A helical minibinder against a DUF86 domain-containing protein

The surface covered by this binder was an almost entirely helical face of a DUF86 domain-containing protein from Cytophagales. A proline, a valine, an isoleucine and a tyrosine gave it a hydrophobic middle, with histidines alongside and charged side chains around the rim. All structures and binding changes described here were computed, with nothing measured at the bench.

Target sequence: MTPGEDLVHLQNIAQNILEIEGYLQEVDDYDNFTTDEADRAMIYDLLGQIGVAASLLSDDFKNQYEEIDFRVLESLRNAAYNEEMEIYHHPVWHIISKDLPYIREKIFDVKTKLEEQMDIEGGNTI

Starting binder, 93 residues: DPELEKAKEEVKEVVASYSKTKEANEENLDKYKDLWDRFTKELSKLLLKILVMENEGDDEDEIEELKEKLKELVKIADKLQDVIVDVKEKLAQ

Predicted complex (target, then binder):
């Protein structure tokens, strides 16, 4: 697994986080989340995609960036298409509305570090 | 989990007290929202623990026990959400 492949997976994680945050800005109402099954299915799918992308990260990468709890991120792959998740809407709302901003910050910090590392290893960026 | 049990008992007390008084004011609404954030934070920790255990292939009996616990806790959170909604509606009148 090369650092370039890890960067792609990290970018996928970041993109799915941004889509969830876009939903929160548009809806801004927990009551809609609890009553709208389609919105929840979309959110659970985005969380699942974060988990899949995290699972594709190399072991070397995950060991280098211990500030991110990749075990937790990887576990989110079980959120998509999982009927049991429908009864967990309260804790999921906390995850996306309160926890996710901290995760995003760490992801973007690591993304910057990885981009700098790749510039050093590959020489100057063209 | 001592923080989870503490928050759970506080939620039960708020729900019971509100059922008796139906008193709605801004100070109590802020307090209920803060409690709800604290309680759902503990629920999110429990959910993430369950998901990690499932992903790592941990003991299925322990996982099932935790899932039943979370399911009951979500029902308790539903009651606090009802209180918060009811208070918001009364304050909007």
């Amino acid at each position: 697994m090369t650092p370039g492949e890890d960067l792609v997976h990290l970018q996928n994680i970041a993109q799915n986080i941004l889509e969830i945050e876009g939903y929160l800005q548009e809806v801004d109402d927990y009551d809609n989340f609890t009553t709208d099954e389609a919105d929840r299915a979309m959110i659970y799918d985005l969380l699942g995609q974060i988990g899949v992308a995290a699972s594709l990260l190399s072991d070397d990468f995950k060991n280098q960036y211990e500030e991110i709890d990749f075990r937790v991120l990887e576990s989110l792959r079980n959120a998509a298409y999982n009927e049991e998740m429908e009864i967990y809407h309260h804790p999921v709302w906390h995850i996306i509305s309160k926890d996710l901003p901290y995760i995003r910050e760490k992801i973007f910090d690591v993304k910057t570090k990885l981009e700098e590392q790749m510039d050093i290893e590959g020489g100057n960026t063209i | 989990d001592p923080e989870l049990e503490k928050a759970k008992e506080e939620v039960k007390e708020v729900v019971a007290s509100y059922s008796k008084t139906k008193e709605a004011n801004e100070e109590n609404l802020d307090k209920y929202k803060d409690l709800w954030d604290r309680f759902t934070k503990e629920l999110s920790k429990l959910l993430l623990k369950i998901l990690v255990m499932e992903n790592e292939g941990d003991d299925e009996d322990e996982i099932e026990e935790l899932k039943e616990k979370l399911k009951e806790l979500v029902k308790i959170a539903d009651k606090l959400q009802d209180v918060i909604v009811d208070v918001k509606e009364k304050l909007a009148q």

The binder's second helix laid Leu43, Ser44, Leu47 and Leu48 across the target patch formed by Val72, Tyr88, Pro91 and Ile95, then ran on past target Ser75 and Arg71. Its third helix covered target Ile87, Tyr88, His90 and Tyr30. Every mutation was made in the binder, on the running best, which at first was the starting design.

1. Val52Asn yielded a looser predicted binder. The valine had rested against target Arg71, Val72 and Ser75, whereas the asparagine only grazed Ser75, and binder Asn55 traded its hydrogen bond to target Arg77 for others nearby. A polar amide was probably a poor substitute for that nonpolar packing.

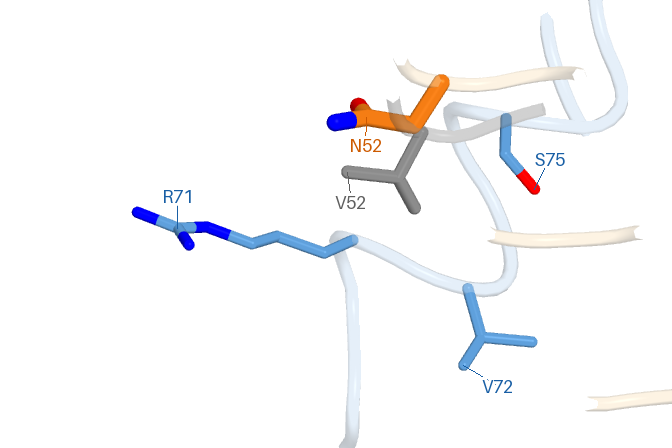
Val52Asn, with the old side chain in gray, the new one in orange, and target Arg71, Val72 and Ser75 in blue. Each close-up shows one of several predicted models, with close polar atoms joined by dashes; the text goes by what most predictions agree on, which may be fewer bonds.

2. Benchmarked against the running best, Lys71Arg + Gln81Phe ranked about equally for predicted binding. The arginine kept the contact with target Ile87 and added a salt bridge to Glu84, while the phenylalanine lay against target Tyr30 and His90 as the glutamine had. A tie did not displace the running best, so neither mutation was kept.

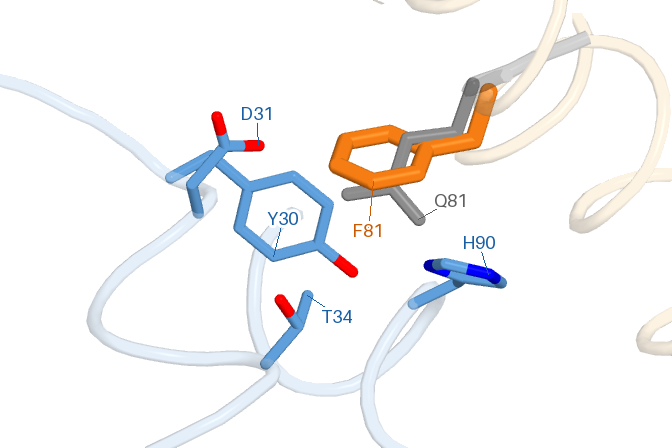
Gln81Phe beside target Tyr30, Asp31, Thr34 and His90.

3. Next came Gln81Trp, whose modelled binding was on par with that of the running best. The indole stayed on target Tyr30 and gave up His90 for a hydrogen bond to Asp31. The site seemed to have room for a large ring without rewarding it.

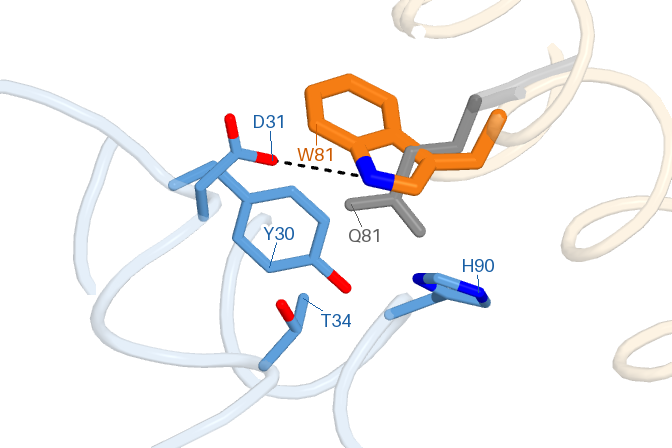
Gln81Trp with target Tyr30, Asp31, Thr34 and His90.

4. In a word, the prediction for Val74Ile was neutral. The valine had only skimmed the target from Ile87 to Pro91, and the extra carbon brought real packing against Tyr88 and Pro91. Binder Leu47 meanwhile came off target Met85, which may have offset the gain.

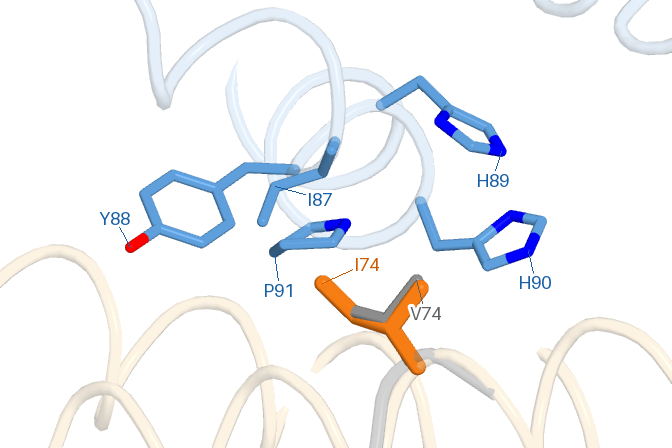
Val74Ile and the target stretch from Ile87 to Pro91.

5. Leu51Gln underperformed the running best in computed binding. The leucine had sat against target Ser75, but the glutamine made only glancing contact with Ser75, Asn82 and Met85. Polar as this corner partly was, the amide found no hydrogen bond, so it probably gave up packing for nothing.

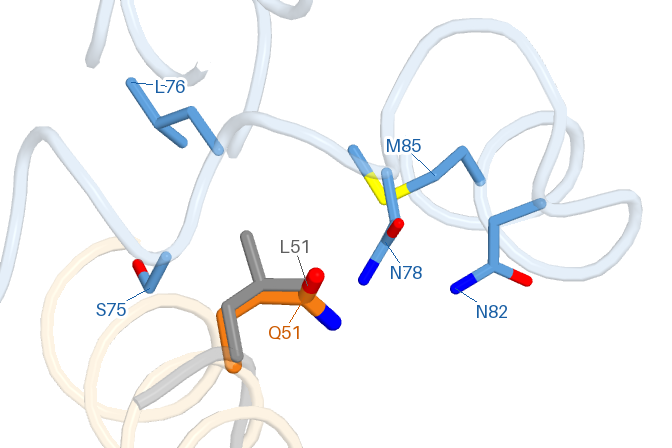
Leu51Gln among target Ser75, Leu76, Asn78, Asn82 and Met85.

6. The binder was given Lys41Asn + Leu43Ile, and the predicted outcome was a decline. The asparagine kept the lysine's contact with target His94 and added a hydrogen bond, and the isoleucine remained on target Pro91. Binder Leu47 and Gln81 lost their packing on target Met85 and His90, respectively, hinting at a shifted fit, but this pair alone could not show which mutation was responsible.

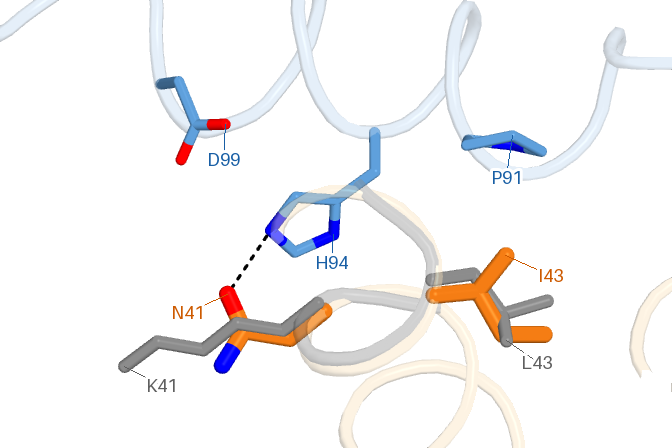
Lys41Asn + Leu43Ile facing target Pro91, His94 and Asp99.

7. Lys41Glu + Leu51Ile yielded a binder predicted to be equivalent to the running best. The glutamate still leaned on target His94 despite the charge reversal. The isoleucine held target Ser75 and reached Leu76 and Ala79, although binder Val52 slipped off Ser75. Set beside the glutamine mutant, this suggested that position 51 needed hydrophobic character more than one exact shape.

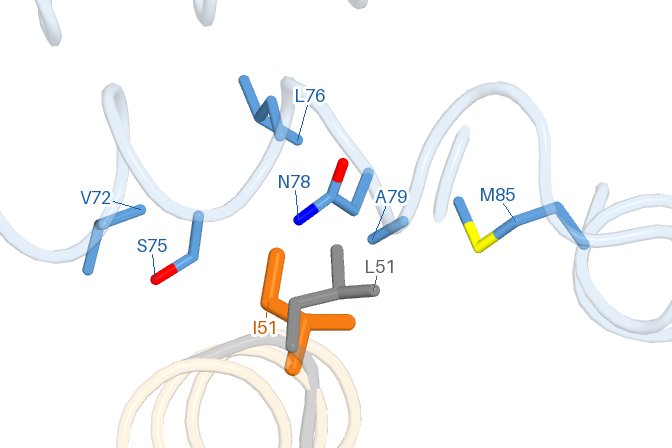
Leu51Ile near target Ser75, Leu76 and Ala79.

8. Compared with the running best, Leu43Lys + Glu54Trp ranked far lower for predicted binding. The tryptophan removed a like-charge pairing with target Glu84 and settled on Asn78, while the lysine touched target His90 as well as Pro91. I suspect the cost of burying a charge where the leucine had been, though the tryptophan could not be cleared.

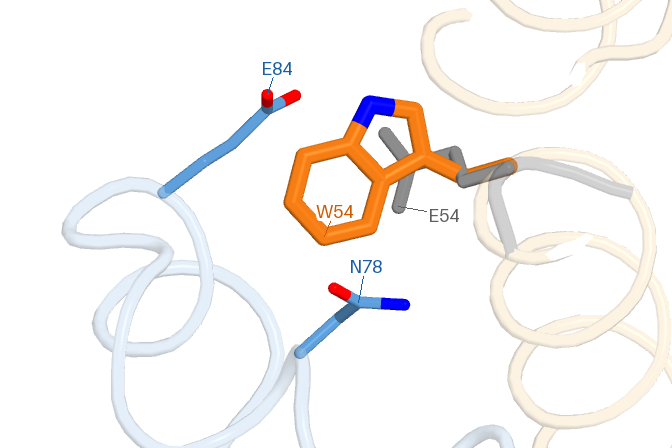
Glu54Trp with target Asn78 and Glu84.

9. For Leu43Phe + Glu56His, modelled binding was far weaker than that of the running best. The phenylalanine spread from target Pro91 onto His90, and the histidine hardly reached target Arg71, with which the glutamate had formed a salt bridge. Crowding by the ring, loss of the ion pair, or both could have accounted for the drop.

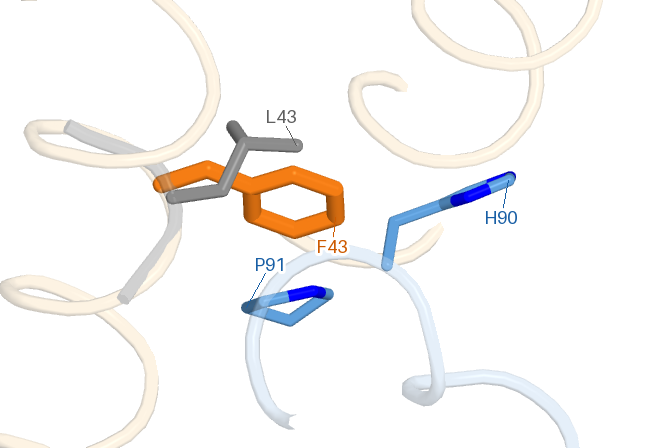
Leu43Phe beside target His90 and Pro91.

10. If I had to sum up the prediction for Lys71Glu in a word, it would be neutral. Glutamate lay against target Ile87 just as lysine and arginine had, and binder Ser44 picked up a hydrogen bond to target Asp99. The aliphatic stem at position 71 apparently mattered more than the charge at its tip.

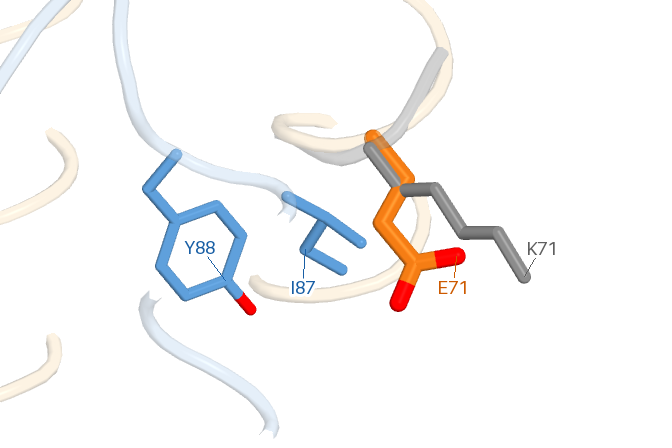
Lys71Glu next to target Ile87 and Tyr88.

11. Leu43Asp + Ser44Asp fell far short of the running best in predicted binding. Binder Asp43 put a carboxylate on target Pro91. Binder Asp44 hydrogen-bonded to target His94, but lost the serine's contact with Pro91 and sat close to target Asp99. Stripping water from these acids, together with the charge repulsion, probably cost much more than the hydrogen bond returned.

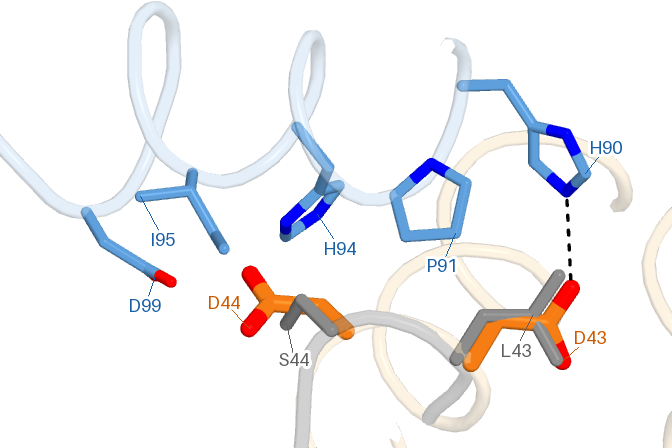
Leu43Asp + Ser44Asp opposite target His90, Pro91, His94, Ile95 and Asp99.

12. With Asp37Leu, the computed outcome was essentially no change. The aspartate had been at the very limit of contact with target His94 and Lys98, and the leucine packed against Lys98. Binder Asp78 and Gln81 also gained hydrogen bonds to the target, so the contacts did not explain the lack of benefit.

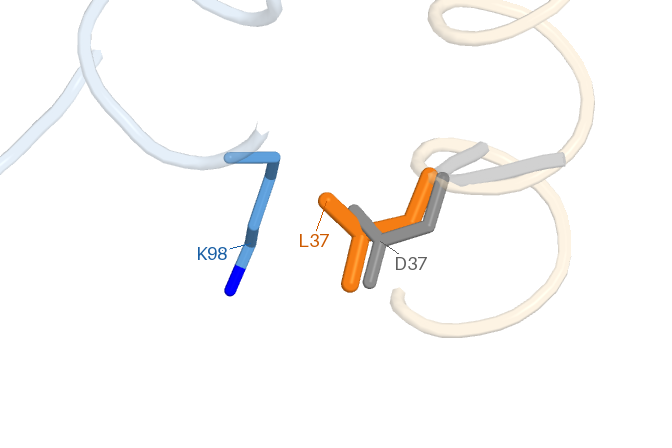
Asp37Leu alongside target Lys98.

13. Thr40Ser + Gln81Tyr gave a binder expected to match the running best. The serine stayed against target His94 but hydrogen-bonded to His90 instead. The tyrosine kept target Tyr30 and exchanged His90 for packing and a hydrogen bond at Asp31. Once again, an aromatic residue at position 81 brought no evident advantage.

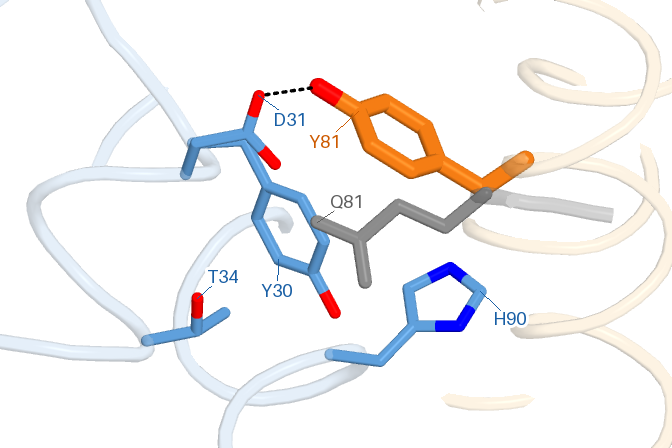
Gln81Tyr near target Tyr30, Asp31, Thr34 and His90.

14. Set against the running best, Glu54Ser ranked about level for predicted binding. The serine took away the negative charge near target Glu84 and merely brushed Asn78, which binder Leu51 and Asn55 now engaged. The original repulsion was presumably mild, perhaps because water screened it.

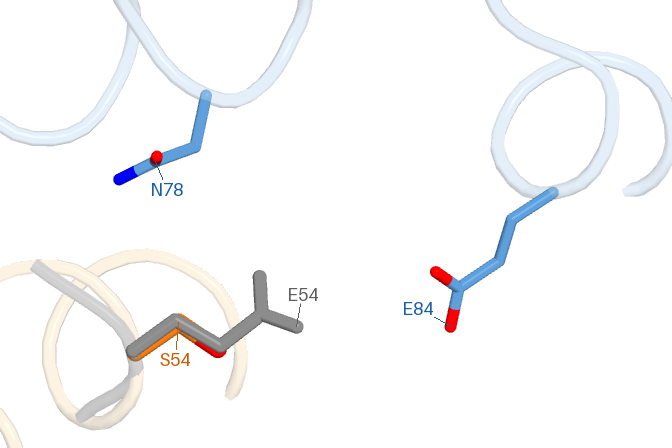
Glu54Ser with target Asn78 and Glu84.

15. The next mutant was Ser44Ala, and its modelled binding was stronger than that of the running best. Alanine packed on the same target residues as serine, Pro91, His94 and Ile95, so no new contact explained the gain. My reading is that it fitted this close, largely nonpolar site without the cost of burying a hydroxyl. It became the running best, and Ala44 was carried forward.

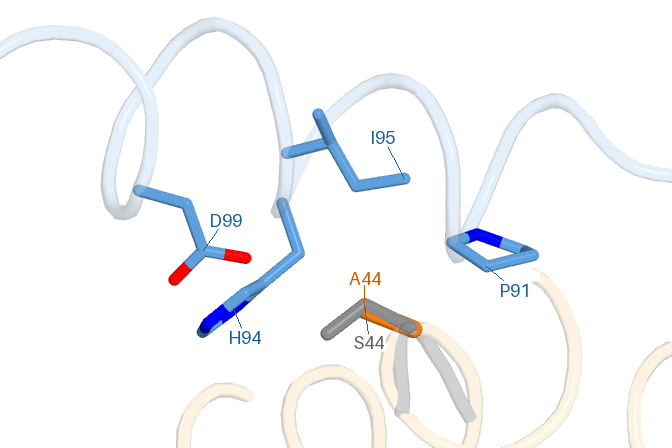
Ser44Ala facing target Pro91, His94, Ile95 and Asp99.

16. Put briefly, the prediction for Thr40Tyr + Ala44Ile was much worse. The threonine had hydrogen-bonded to target His94, and the alanine had nestled among Pro91, His94 and Ile95. The mutant could not be placed reliably on the target, leaving no new contacts to interpret. One or both larger side chains plausibly held the helices apart.

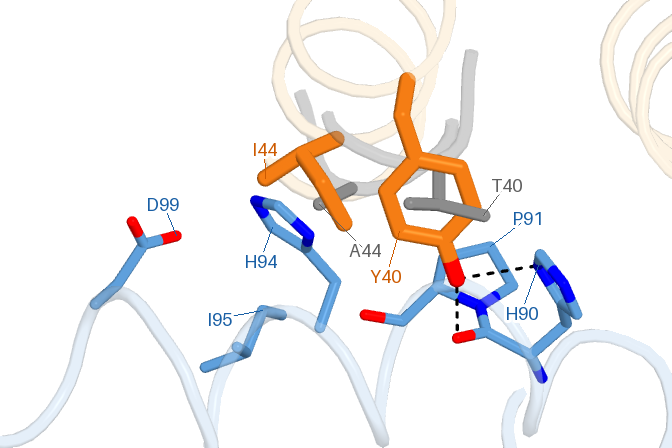
Thr40Tyr + Ala44Ile with target His90, Pro91, His94, Ile95 and Asp99.

17. Leu43Ile, now without a partner mutation, trailed the running best in computed binding. The isoleucine still touched target Pro91, but binder Thr40 lost its hydrogen bond to target His94 and binder Ala44 left target Ile95, while new packing appeared at target His90 and Trp93. Branching next to the backbone may have altered how the helix sat, which would also fit the decline with Lys41Asn + Leu43Ile.

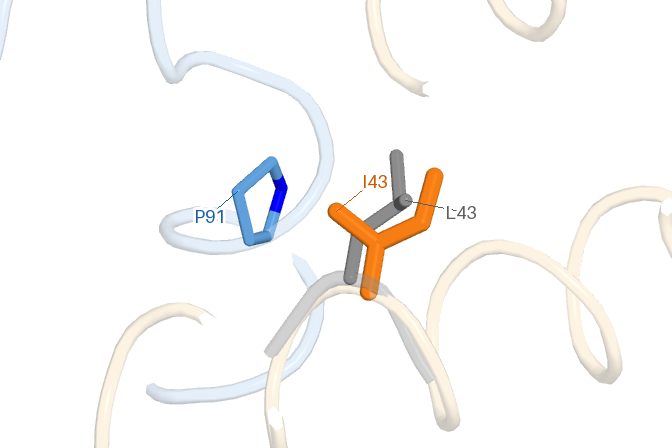
Leu43Ile against target Pro91.

18. Leu70Met was introduced, and predicted binding stayed about the same. The methionine preserved the leucine's packing on target Tyr88 and extended to Pro91. One hydrophobic side chain seemed to serve as well as the other, and the leucine was retained.

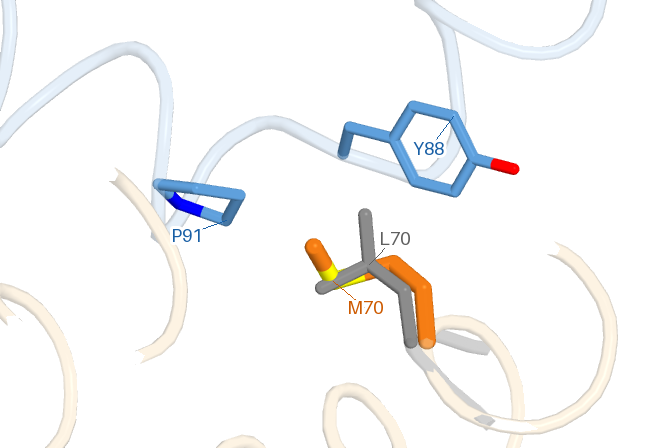
Leu70Met beside target Tyr88 and Pro91.

19. Trp36Tyr + Thr40Gly yielded a tighter predicted binder. The tryptophan had lain against target Tyr30 and His90, and the tyrosine let go of Tyr30 while adding a hydrogen bond to His90. The glycine gave up the threonine's packing and hydrogen bond at target His94, which now bonded to the backbone of binder Lys41. Binder Asp37 gained a salt bridge to target Lys98, and binder Asp78 a hydrogen bond to target His89. Less bulk may have let the helix settle closer, although neither mutation was tested alone. Both were kept.

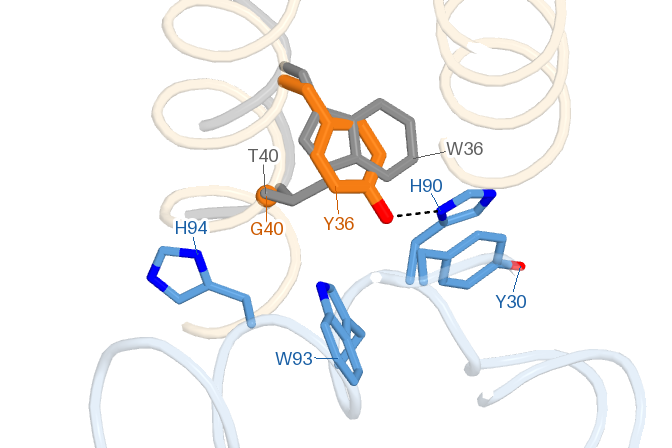
Trp36Tyr + Thr40Gly among target Tyr30, His90, Trp93 and His94.

The best design overall carried Trp36Tyr + Thr40Gly + Ser44Ala. Its predicted binding ranked far above that of the starting design, and its interface was modelled with confidence.

Final binder: DPELEKAKEEVKEVVASYSKTKEANEENLDKYKDLYDRFGKELAKLLLKILVMENEGDDEDEIEELKEKLKELVKIADKLQDVIVDVKEKLAQ

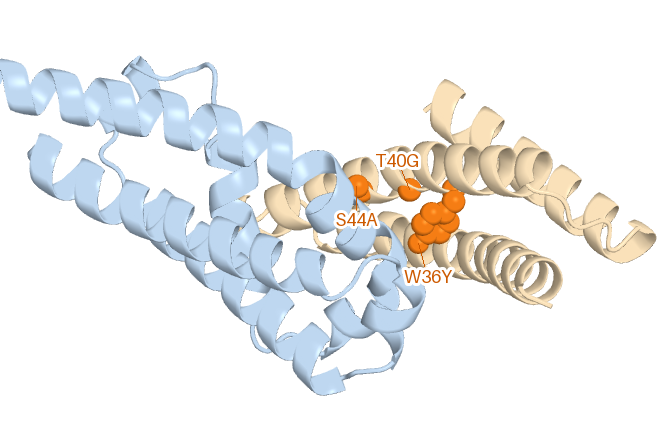
The whole final complex, with the target in pale blue, the binder in pale orange, and the side chains that differ from the start as orange spheres.

Against this target, the predictions favored a helix with small residues facing target Pro91 and His94, flanked by aliphatic side chains. In the binder, that meant alanine at 44 and, as a pair, glycine at 40 with tyrosine at 36. Leucine was preferred at 43, where even isoleucine lost ground, and positions 51 and 52 did better with nonpolar side chains than with amides. Binder Leu47 and Leu48 covered the rest of the hydrophobic patch, while binder Asp37, Glu56, Lys67 and Lys88 formed salt bridges with target Lys98, Arg71, Glu84 and Asp29, respectively, though the worth of these contacts was never isolated.

The predictions were largely indifferent to the mutations tried at binder positions 70, 71, 74 and 81, even when contacts were added. The largest predicted losses all came from paired mutations that included charge or extra bulk at 43 or 44, so those are the first things to avoid where the binder crosses target Pro91.